The nanobody covered a largely helical face of a response regulatory domain-containing protein from Bacteroidales, where exposed hydrophobic side chains lay among polar ones and beside a loop from near the C-terminus. All structures and binding effects described here were predicted by computation, and none was measured.

Target sequence: MEAAPNWSGKIILVVEDDKFTSFIIQNFLQKTQATIYSASNGEQAVELALKHQPDVILMDIKMPGISGIEATQRIREYMPNTIIIAQTAFVSETDKANAINAGCNEFITKPLSSEKVLGTIARYL

Starting nanobody: QVQLVESGGGLVQAGGSLRLSCAASGSLSSDNVMGWYRQAPGKQRELVAAIQSSGSTLYADSVKGRFTLSRDNAKNTVYLQMNSLKPEDTAVYYCNVYDGEYYWGQGTQVTVSS

The predicted pose of the binder on its target:
Amino acid sequence: MEAAPNWSGKIILVVEDDKFTSFIIQNFLQKTQATIYSASNGEQAVELALKHQPDVILMDIKMPGISGIEATQRIREYMPNTIIIAQTAFVSETDKANAINAGCNEFITKPLSSEKVLGTIARYL
Amino acid sequence: QVQLVESGGGLVQAGGSLRLSCAASGSLSSDNVMGWYRQAPGKQRELVAAIQSSGSTLYADSVKGRFTLSRDNAKNTVYLQMNSLKPEDTAVYYCNVYDGEYYWGQGTQVTVSS
């Protein structure tokens, strides 16, 4: 059993169009002391990323409107080094290639767990 | 592994109130999220409300100000107080818990007559 990591001073942006899933992810992160911002679509993700300069972005790839792939590409135009972790229901070779080519650093498969989310972020913080 | 038992559904006139309960049995981590969804005939299941073990809540816009979700962590039970009910609230209400997996109750019927 491990205590929650201490990410005081770190900023995490959660991008998820489903309100319940976003609520679950924020629940995983609440004990870490990180500052959490939340975006419900790709346009808002780009806006909040540029505004808040997060250390890590959890990016849902499949969203209505602009996709997480397109949002990642736009963010990378201004933020080449930000850690962007994709979250996806599918792990097809095409989805992986598209996410890597857009600039994602890592993937987490759904369904999400505290272990997957915190463990993956911890490799970059 | 987690079993959910709902109660409190029924028939009520518009403007009335109902209180739904859902008790979870089995082991839950401290990171669980409990909540309620509903499904009206011919519609997709939609989120009504959710609550973290910390007590933080999320409500669908259609129920804000009318429904209040609370939980008793010692009993692993959530309560949905539904006030000012409208015919549009008629649905089967499903309790759910997310704790690494989704667990669902069998549902309880709420019918609001005009």

Numbering ran sequentially along each chain, without an antibody scheme. In the starting model, binder V33, L47, A50, Q52, L58, Y98 and Y102 gathered around target F20, F23 and their neighbours, and the backbone of binder D31 hydrogen-bonded to target N27. This design was the initial baseline.

The substitution S56->K in CDR2 outperformed it in silico. Serine had only grazed target F23, whereas lysine lay against the ring, probably because its long aliphatic stem could reach a surface that serine could not. K56 was carried into the baseline.

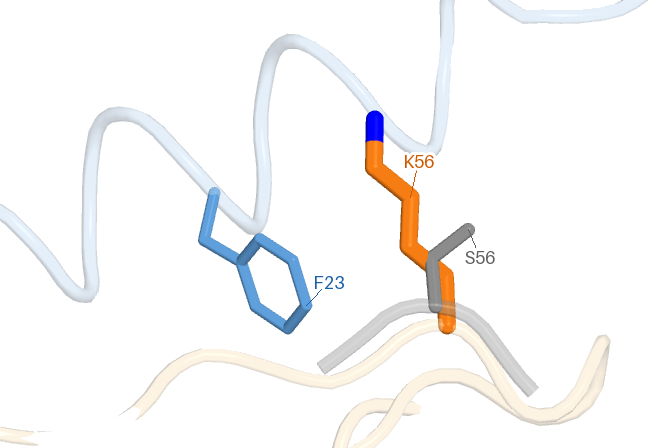
S56->K beside target F23, with the old side chain in gray, the new one in orange and target residues in blue. Here and below, any dashes link polar atoms that lie close in one sampled model; some don't hold up in repeat predictions, and the text doesn't count them.

For D31->N in CDR1, the predicted effect was negative. Both residues hydrogen-bonded to target S114 and, through their backbone, to N27, but asparagine lacked the contact that aspartate made with F28 in the baseline. That loss may have mattered more than a new salt bridge between binder D61 and target K19. D31 stayed.

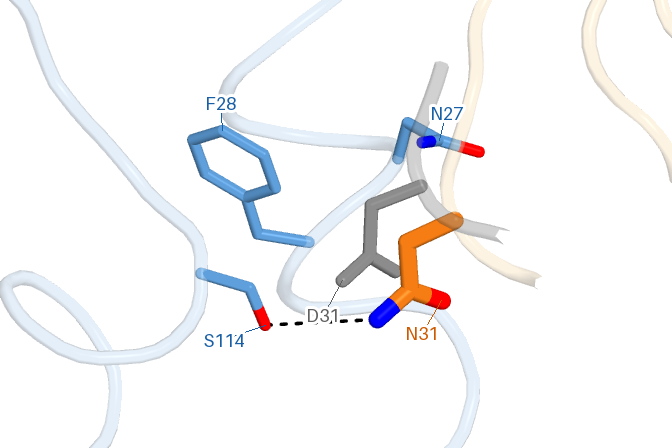
D31->N with target N27, F28 and S114.

The CDR3 variant Y102->N was predicted to bind more weakly. Tyrosine had rested against target F20, while the small, polar asparagine found no lasting partner, and binder K56 also lost touch with F23. Removing an aromatic cover from F20 was the likely cost, and Y102 was kept.

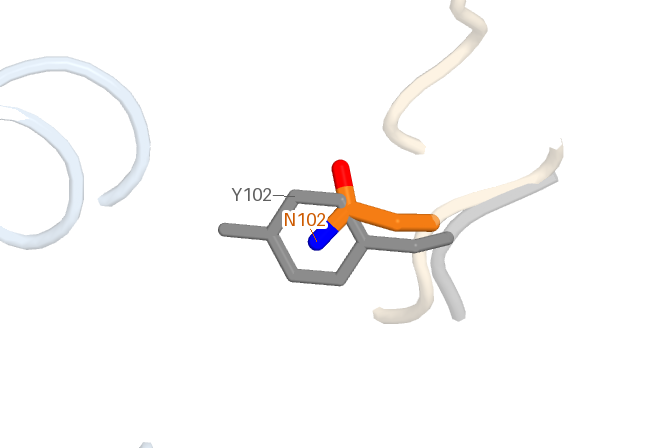
Y102->N, with the old binder laid onto the new pose and no target residue near enough to draw.

With D31->Y, the predicted effect was positive. The backbone hydrogen bond to target N27 survived, and the ring lay against F28 and S114, giving up aspartate's hydrogen bond to the latter. A broad aromatic surface apparently suited this partly hydrophobic spot better than a short polar group, even though binder V33 lost contact with target I24 and N27. Y31 joined K56 in the baseline.

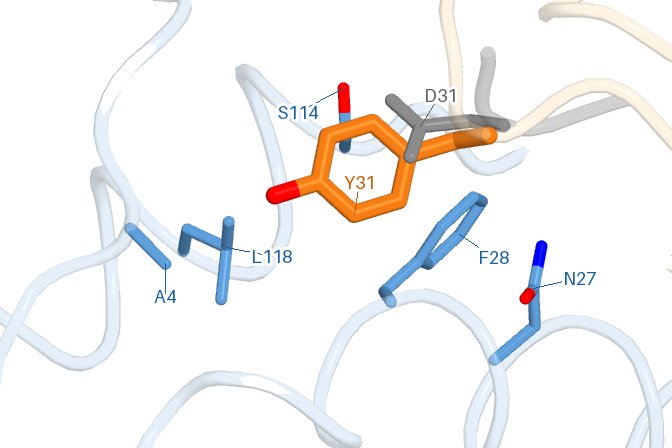
D31->Y among target A4, N27, F28, S114 and L118.

A50->L in CDR2 underperformed in silico by a wide margin. Leucine touched target F20 and F23, as alanine had, but binder V33 no longer reached F20. There was probably too little room against these rings for a larger side chain to fit without displacing its neighbours. Alanine was retained.

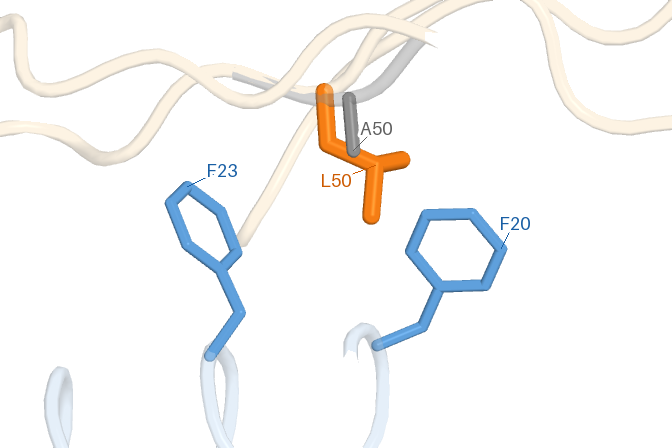
A50->L against target F20 and F23.

S54->D in CDR2 left predicted binding essentially unchanged. Serine and aspartate alike only brushed target Q30, as might be expected at the edge of an interface. A hydrogen bond appeared between binder Q52 and Q30 without evident benefit, and the baseline stood.

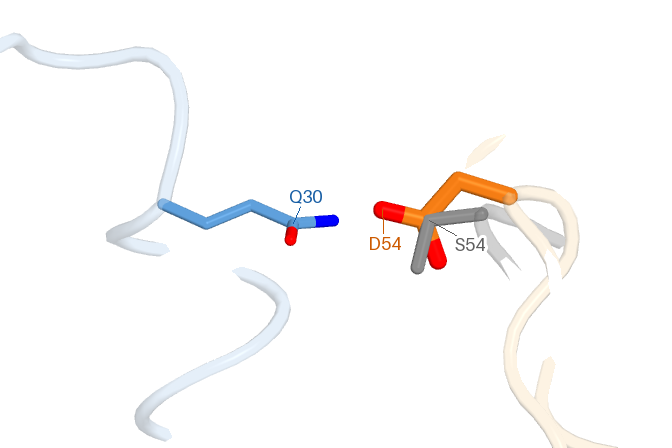
S54->D near target Q30.

A variant combining Y31->F and Y98->D was predicted to bind far more weakly. It could not be placed reliably on the target, so its contacts were unknown. In the baseline, Y98 of CDR3 had covered target F20 and I24 and hydrogen-bonded to the L112 backbone. A carboxylate in that hydrophobic setting seemed a more disruptive change than removing the hydroxyl of binder Y31, but the effects were not separated. Neither substitution was kept.

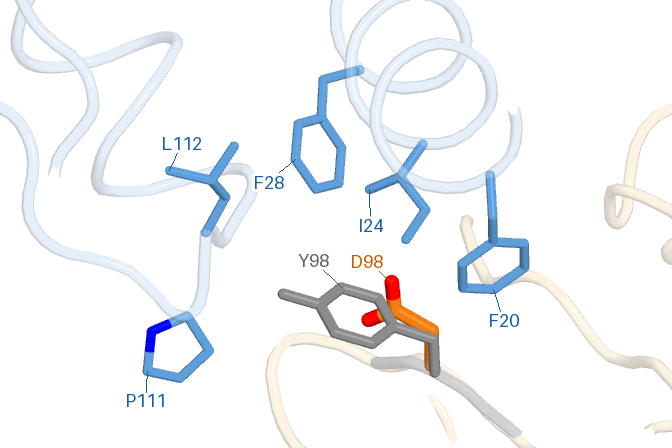
Y98->D, with the variant laid onto the earlier design's pose, beside target F20, I24, F28, P111 and L112.

Pairing L58->P with Y98->F had a strongly negative predicted effect. Here too the modelled binding arrangement was uncertain. Proline might have distorted the CDR2 strand where leucine met target K19 and F23, and phenylalanine lacked the hydroxyl with which to bond to the target's L112 backbone. Either or both could have been responsible, and both were discarded.

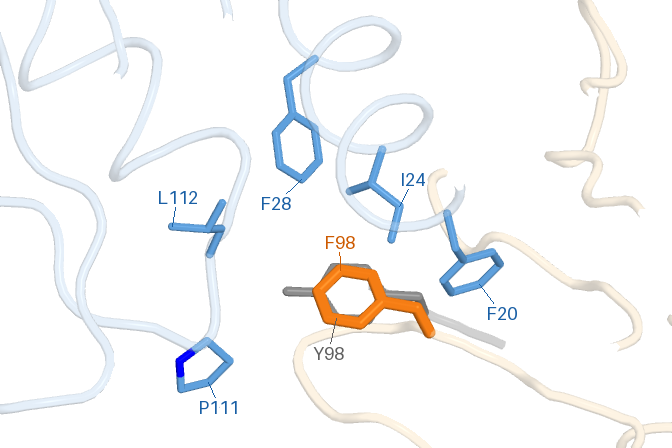
Y98->F with target F20, I24, F28, P111 and L112.

L58->V underperformed the baseline in silico. Valine still touched target K19 and F23, while binder Y59 gained a backbone hydrogen bond to K19 and Y98 reached target P111. These contacts did not explain the decline, although the shorter side chain may have filled the space less well. L58 remained.

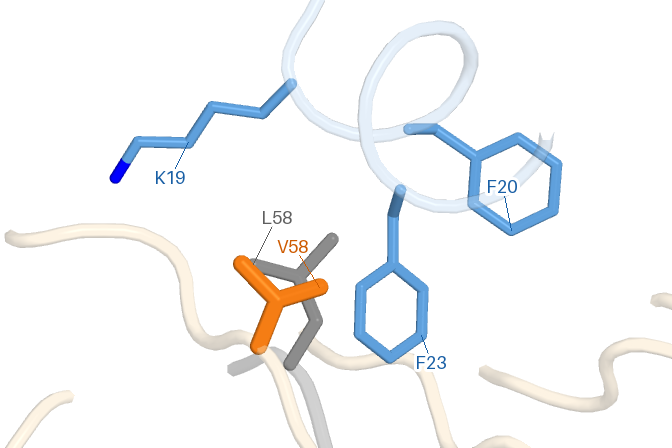
L58->V beside target K19, F20 and F23.

Made together in CDR2, Q52->N and S53->N were predicted to tighten binding. Q52 had lain against target F23 and N27 and hydrogen-bonded to the F23 backbone. N52 kept the packing but bonded instead to N27 and Q30, and binder S54 also gained a bond to Q30. Position 53 had no persistent contact before or after. The shorter amide at 52 plausibly fitted the polar side of the helix better, although no variant isolated it. Both substitutions entered the baseline.

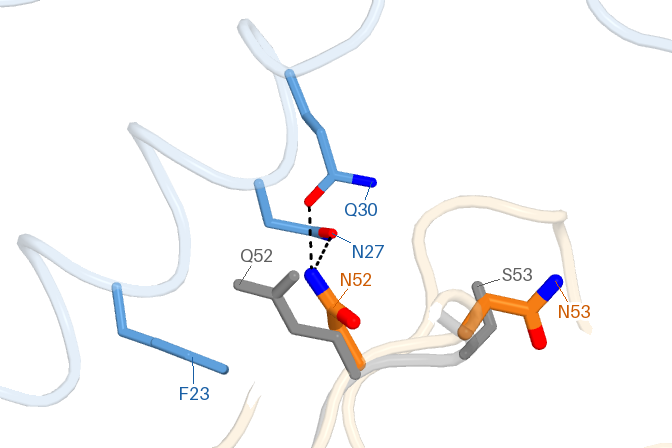
Q52->N and S53->N with target F23, N27 and Q30.

On this new baseline, S54->D was neutral in silico. Aspartate preserved serine's hydrogen bond to target Q30 and added a salt bridge with target K31, while binder Y98 picked up contacts with P111 and L112. An exposed ion pair often gains little over interactions with water, which may be why nothing improved. S54 was kept.

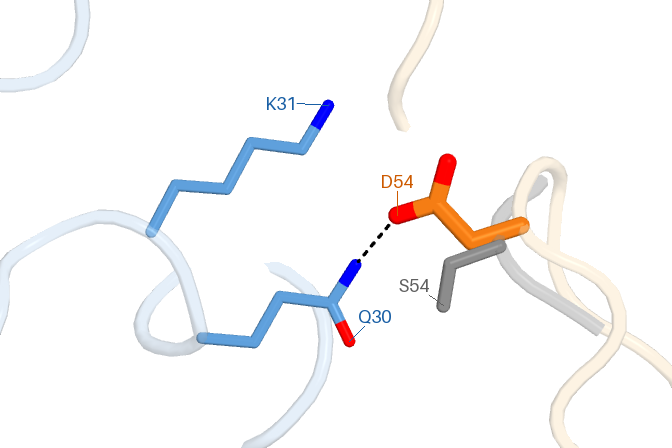
S54->D with target Q30 and K31.

When S54->D was combined with G100->D in CDR3, predicted binding again stayed about level. D54 interacted with target Q30 and K31 as before. G100 had skimmed target P111 and L112, whereas D100 leaned against S113. Both binder positions seemed to tolerate a negative charge without profiting from it, and the baseline was unchanged.

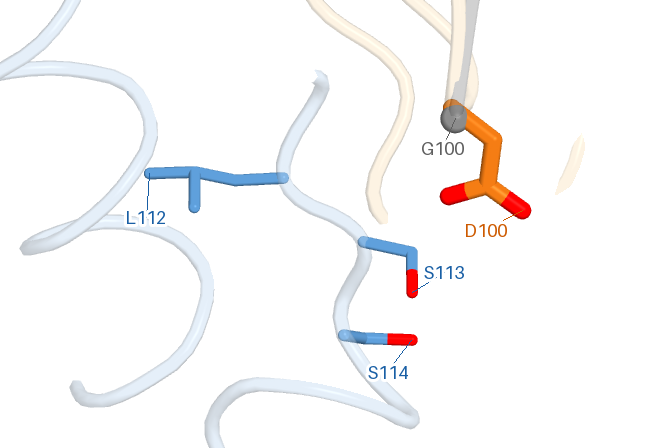
G100->D beside target L112, S113 and S114.

A50->L, tested in the background containing N52 and N53, was predicted to bind much more weakly. Leucine again met target F20 and F23, but now both binder V33 and framework L47 lost F20, although V33 regained I24. This supported the inference that extra bulk at 50 pushed neighbouring residues off F20. A50 stayed.

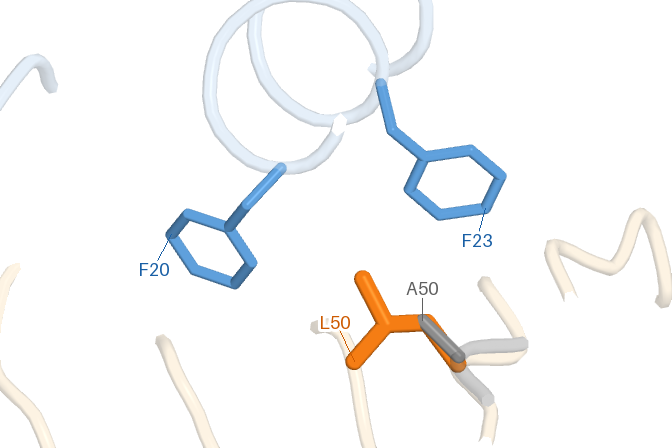
A50->L with target F20 and F23.

The predicted effect of Y31->D together with Y102->H was negative. Aspartate retained contact with target N27 and F28 and hydrogen-bonded to S114, but it missed E2, which Y31 touched in this baseline. Histidine still lay against target F20, and binder V33 gained I24. The decline agreed with the earlier preference for tyrosine at 31, though the share due to histidine was unknown. Both tyrosines were retained.

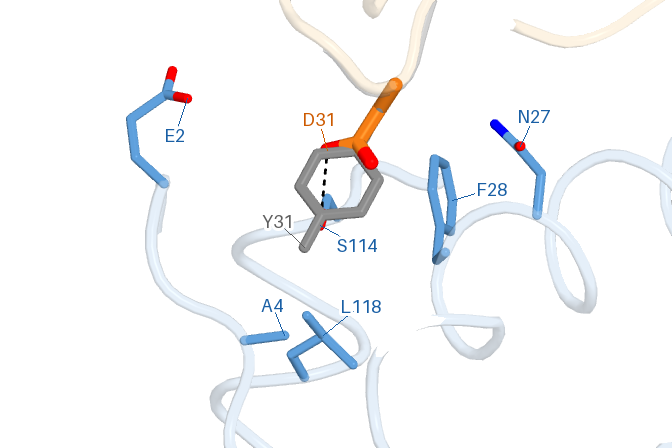
Y31->D among target E2, A4, N27, F28, S114 and L118.

Y98->L gave weaker predicted binding. Leucine maintained the hydrophobic contacts with target F20 and I24 but could not hydrogen-bond to the L112 backbone. Elsewhere, binder A50 lost F23, while V33 gained I24 and L58 gained F20. Tyrosine probably served better because it offered both a flat ring and a polar tip that reached the loop, and it stayed in the baseline.

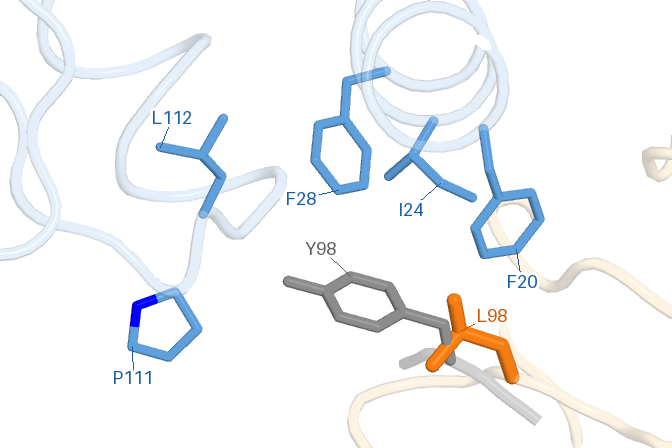
Y98->L with target F20, I24, F28, P111 and L112.

For I51->F in CDR2, the predicted effect was strongly negative. Isoleucine had made only marginal contact with target F23, and the variant yielded no trustworthy model of the complex, so contacts offered no explanation. This position usually points into a nanobody's core, where a bulky ring might have disturbed the support for CDR2. I51 was kept.

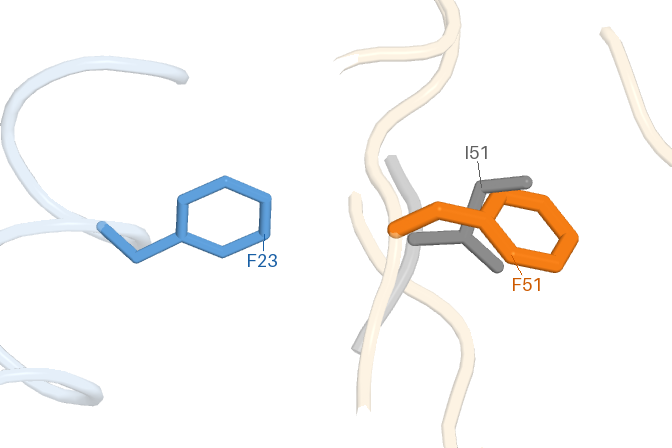
I51->F near target F23.

The variant L58->S underperformed in silico. Serine still touched target F23 but lost leucine's contact with K19. New contacts from binder Y37 to F20, and from L47 and the Y59 backbone to K19, did not make up the difference. Together with the valine result, this suggested that the site needed leucine's nonpolar reach, and L58 was retained.

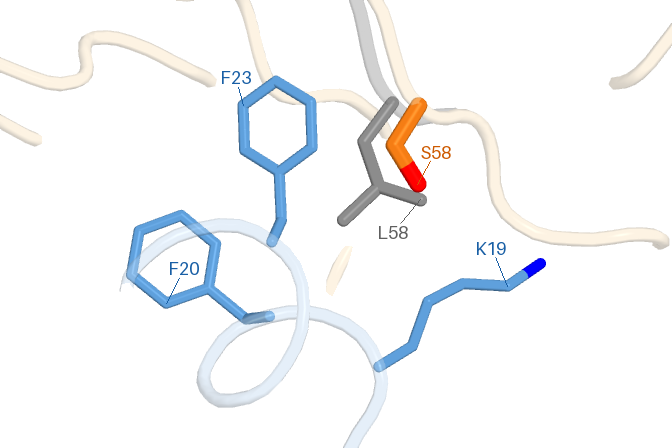
L58->S beside target K19, F20 and F23.

A50->S made no appreciable difference to predicted binding. Serine sat against target F20 and F23 just as alanine did, with no changes elsewhere. Set beside the leucine variants, this implied that small size mattered more here than strict hydrophobicity. The baseline kept alanine.

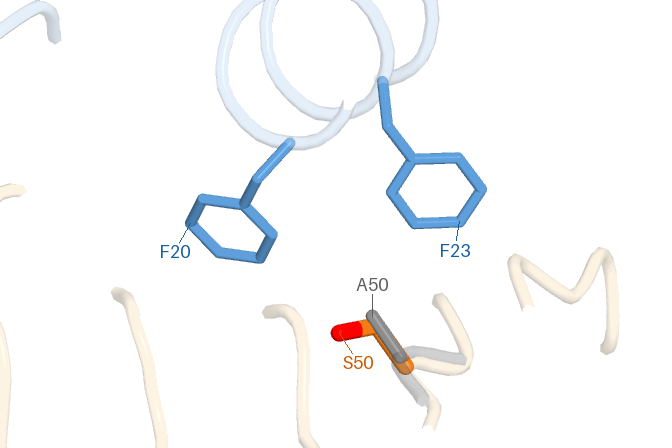
A50->S against target F20 and F23.

Y98->N combined with Y102->P greatly underperformed in silico. N98 stayed against target F20 and I24 but lost the hydrogen bond to the L112 backbone, and P102 no longer held any contact with the target. Binder V33 gained I24 and N27, and Y37 gained F20. Stripping both CDR3 rings from F20 was a likely cause, and proline may also have reshaped the loop, but the individual effects were unresolved. Neither substitution was adopted.

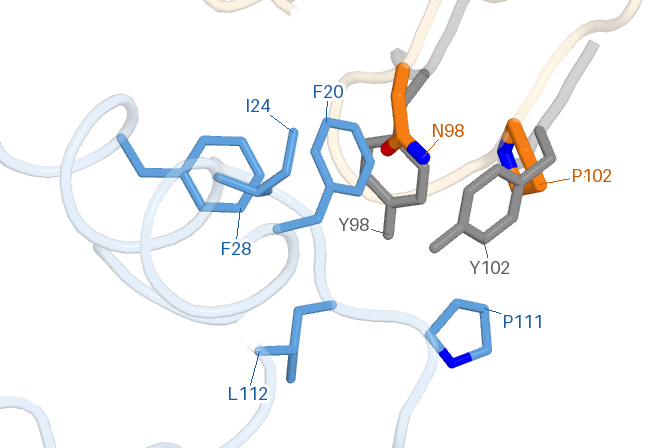
Y98->N and Y102->P with target F20, I24, F28, P111 and L112.

The best design overall carried D31->Y, Q52->N, S53->N and S56->K. It was predicted to bind far more tightly than the starting nanobody, and its interface was modelled with confidence.

Final nanobody: QVQLVESGGGLVQAGGSLRLSCAASGSLSSYNVMGWYRQAPGKQRELVAAINNSGKTLYADSVKGRFTLSRDNAKNTVYLQMNSLKPEDTAVYYCNVYDGEYYWGQGTQVTVSS

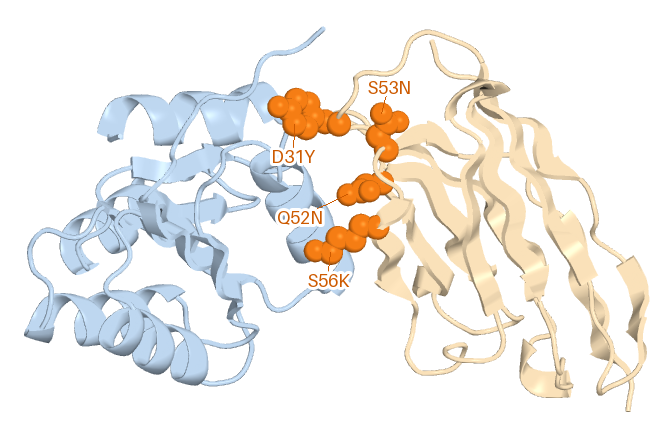
The whole final complex, with the target in pale blue, the binder in pale orange and the side chains that differ from the start as orange spheres.

Taken together, the predictions favored close coverage of target F20 and F23. Binder V33 and a small residue at 50, alanine or serine, met both rings. L47, Y98 and Y102 surrounded F20, while the long side chains of K56 and L58 lay against F23. Tyrosine was preferred at 98, where it also covered target I24 and bonded to the L112 backbone, and at 31, where it spread across target E2, F28 and S114. On the polar side, the predictions favored N52, introduced along with N53, with its hydrogen bonds to target N27 and Q30. Binder S54 also bonded to Q30, and D61 paired with target K19.

The predictions argued against added bulk at binder positions 50 and 51, shorter side chains at 58, small polar residues at 31 or 102, and giving up the tyrosine at 98. Prolines at 58 and 102 appeared only in paired substitutions, both with much weaker predicted binding. Extra negative charge at 54 and 100 was tolerated but brought no computed gain, even when it created a salt bridge.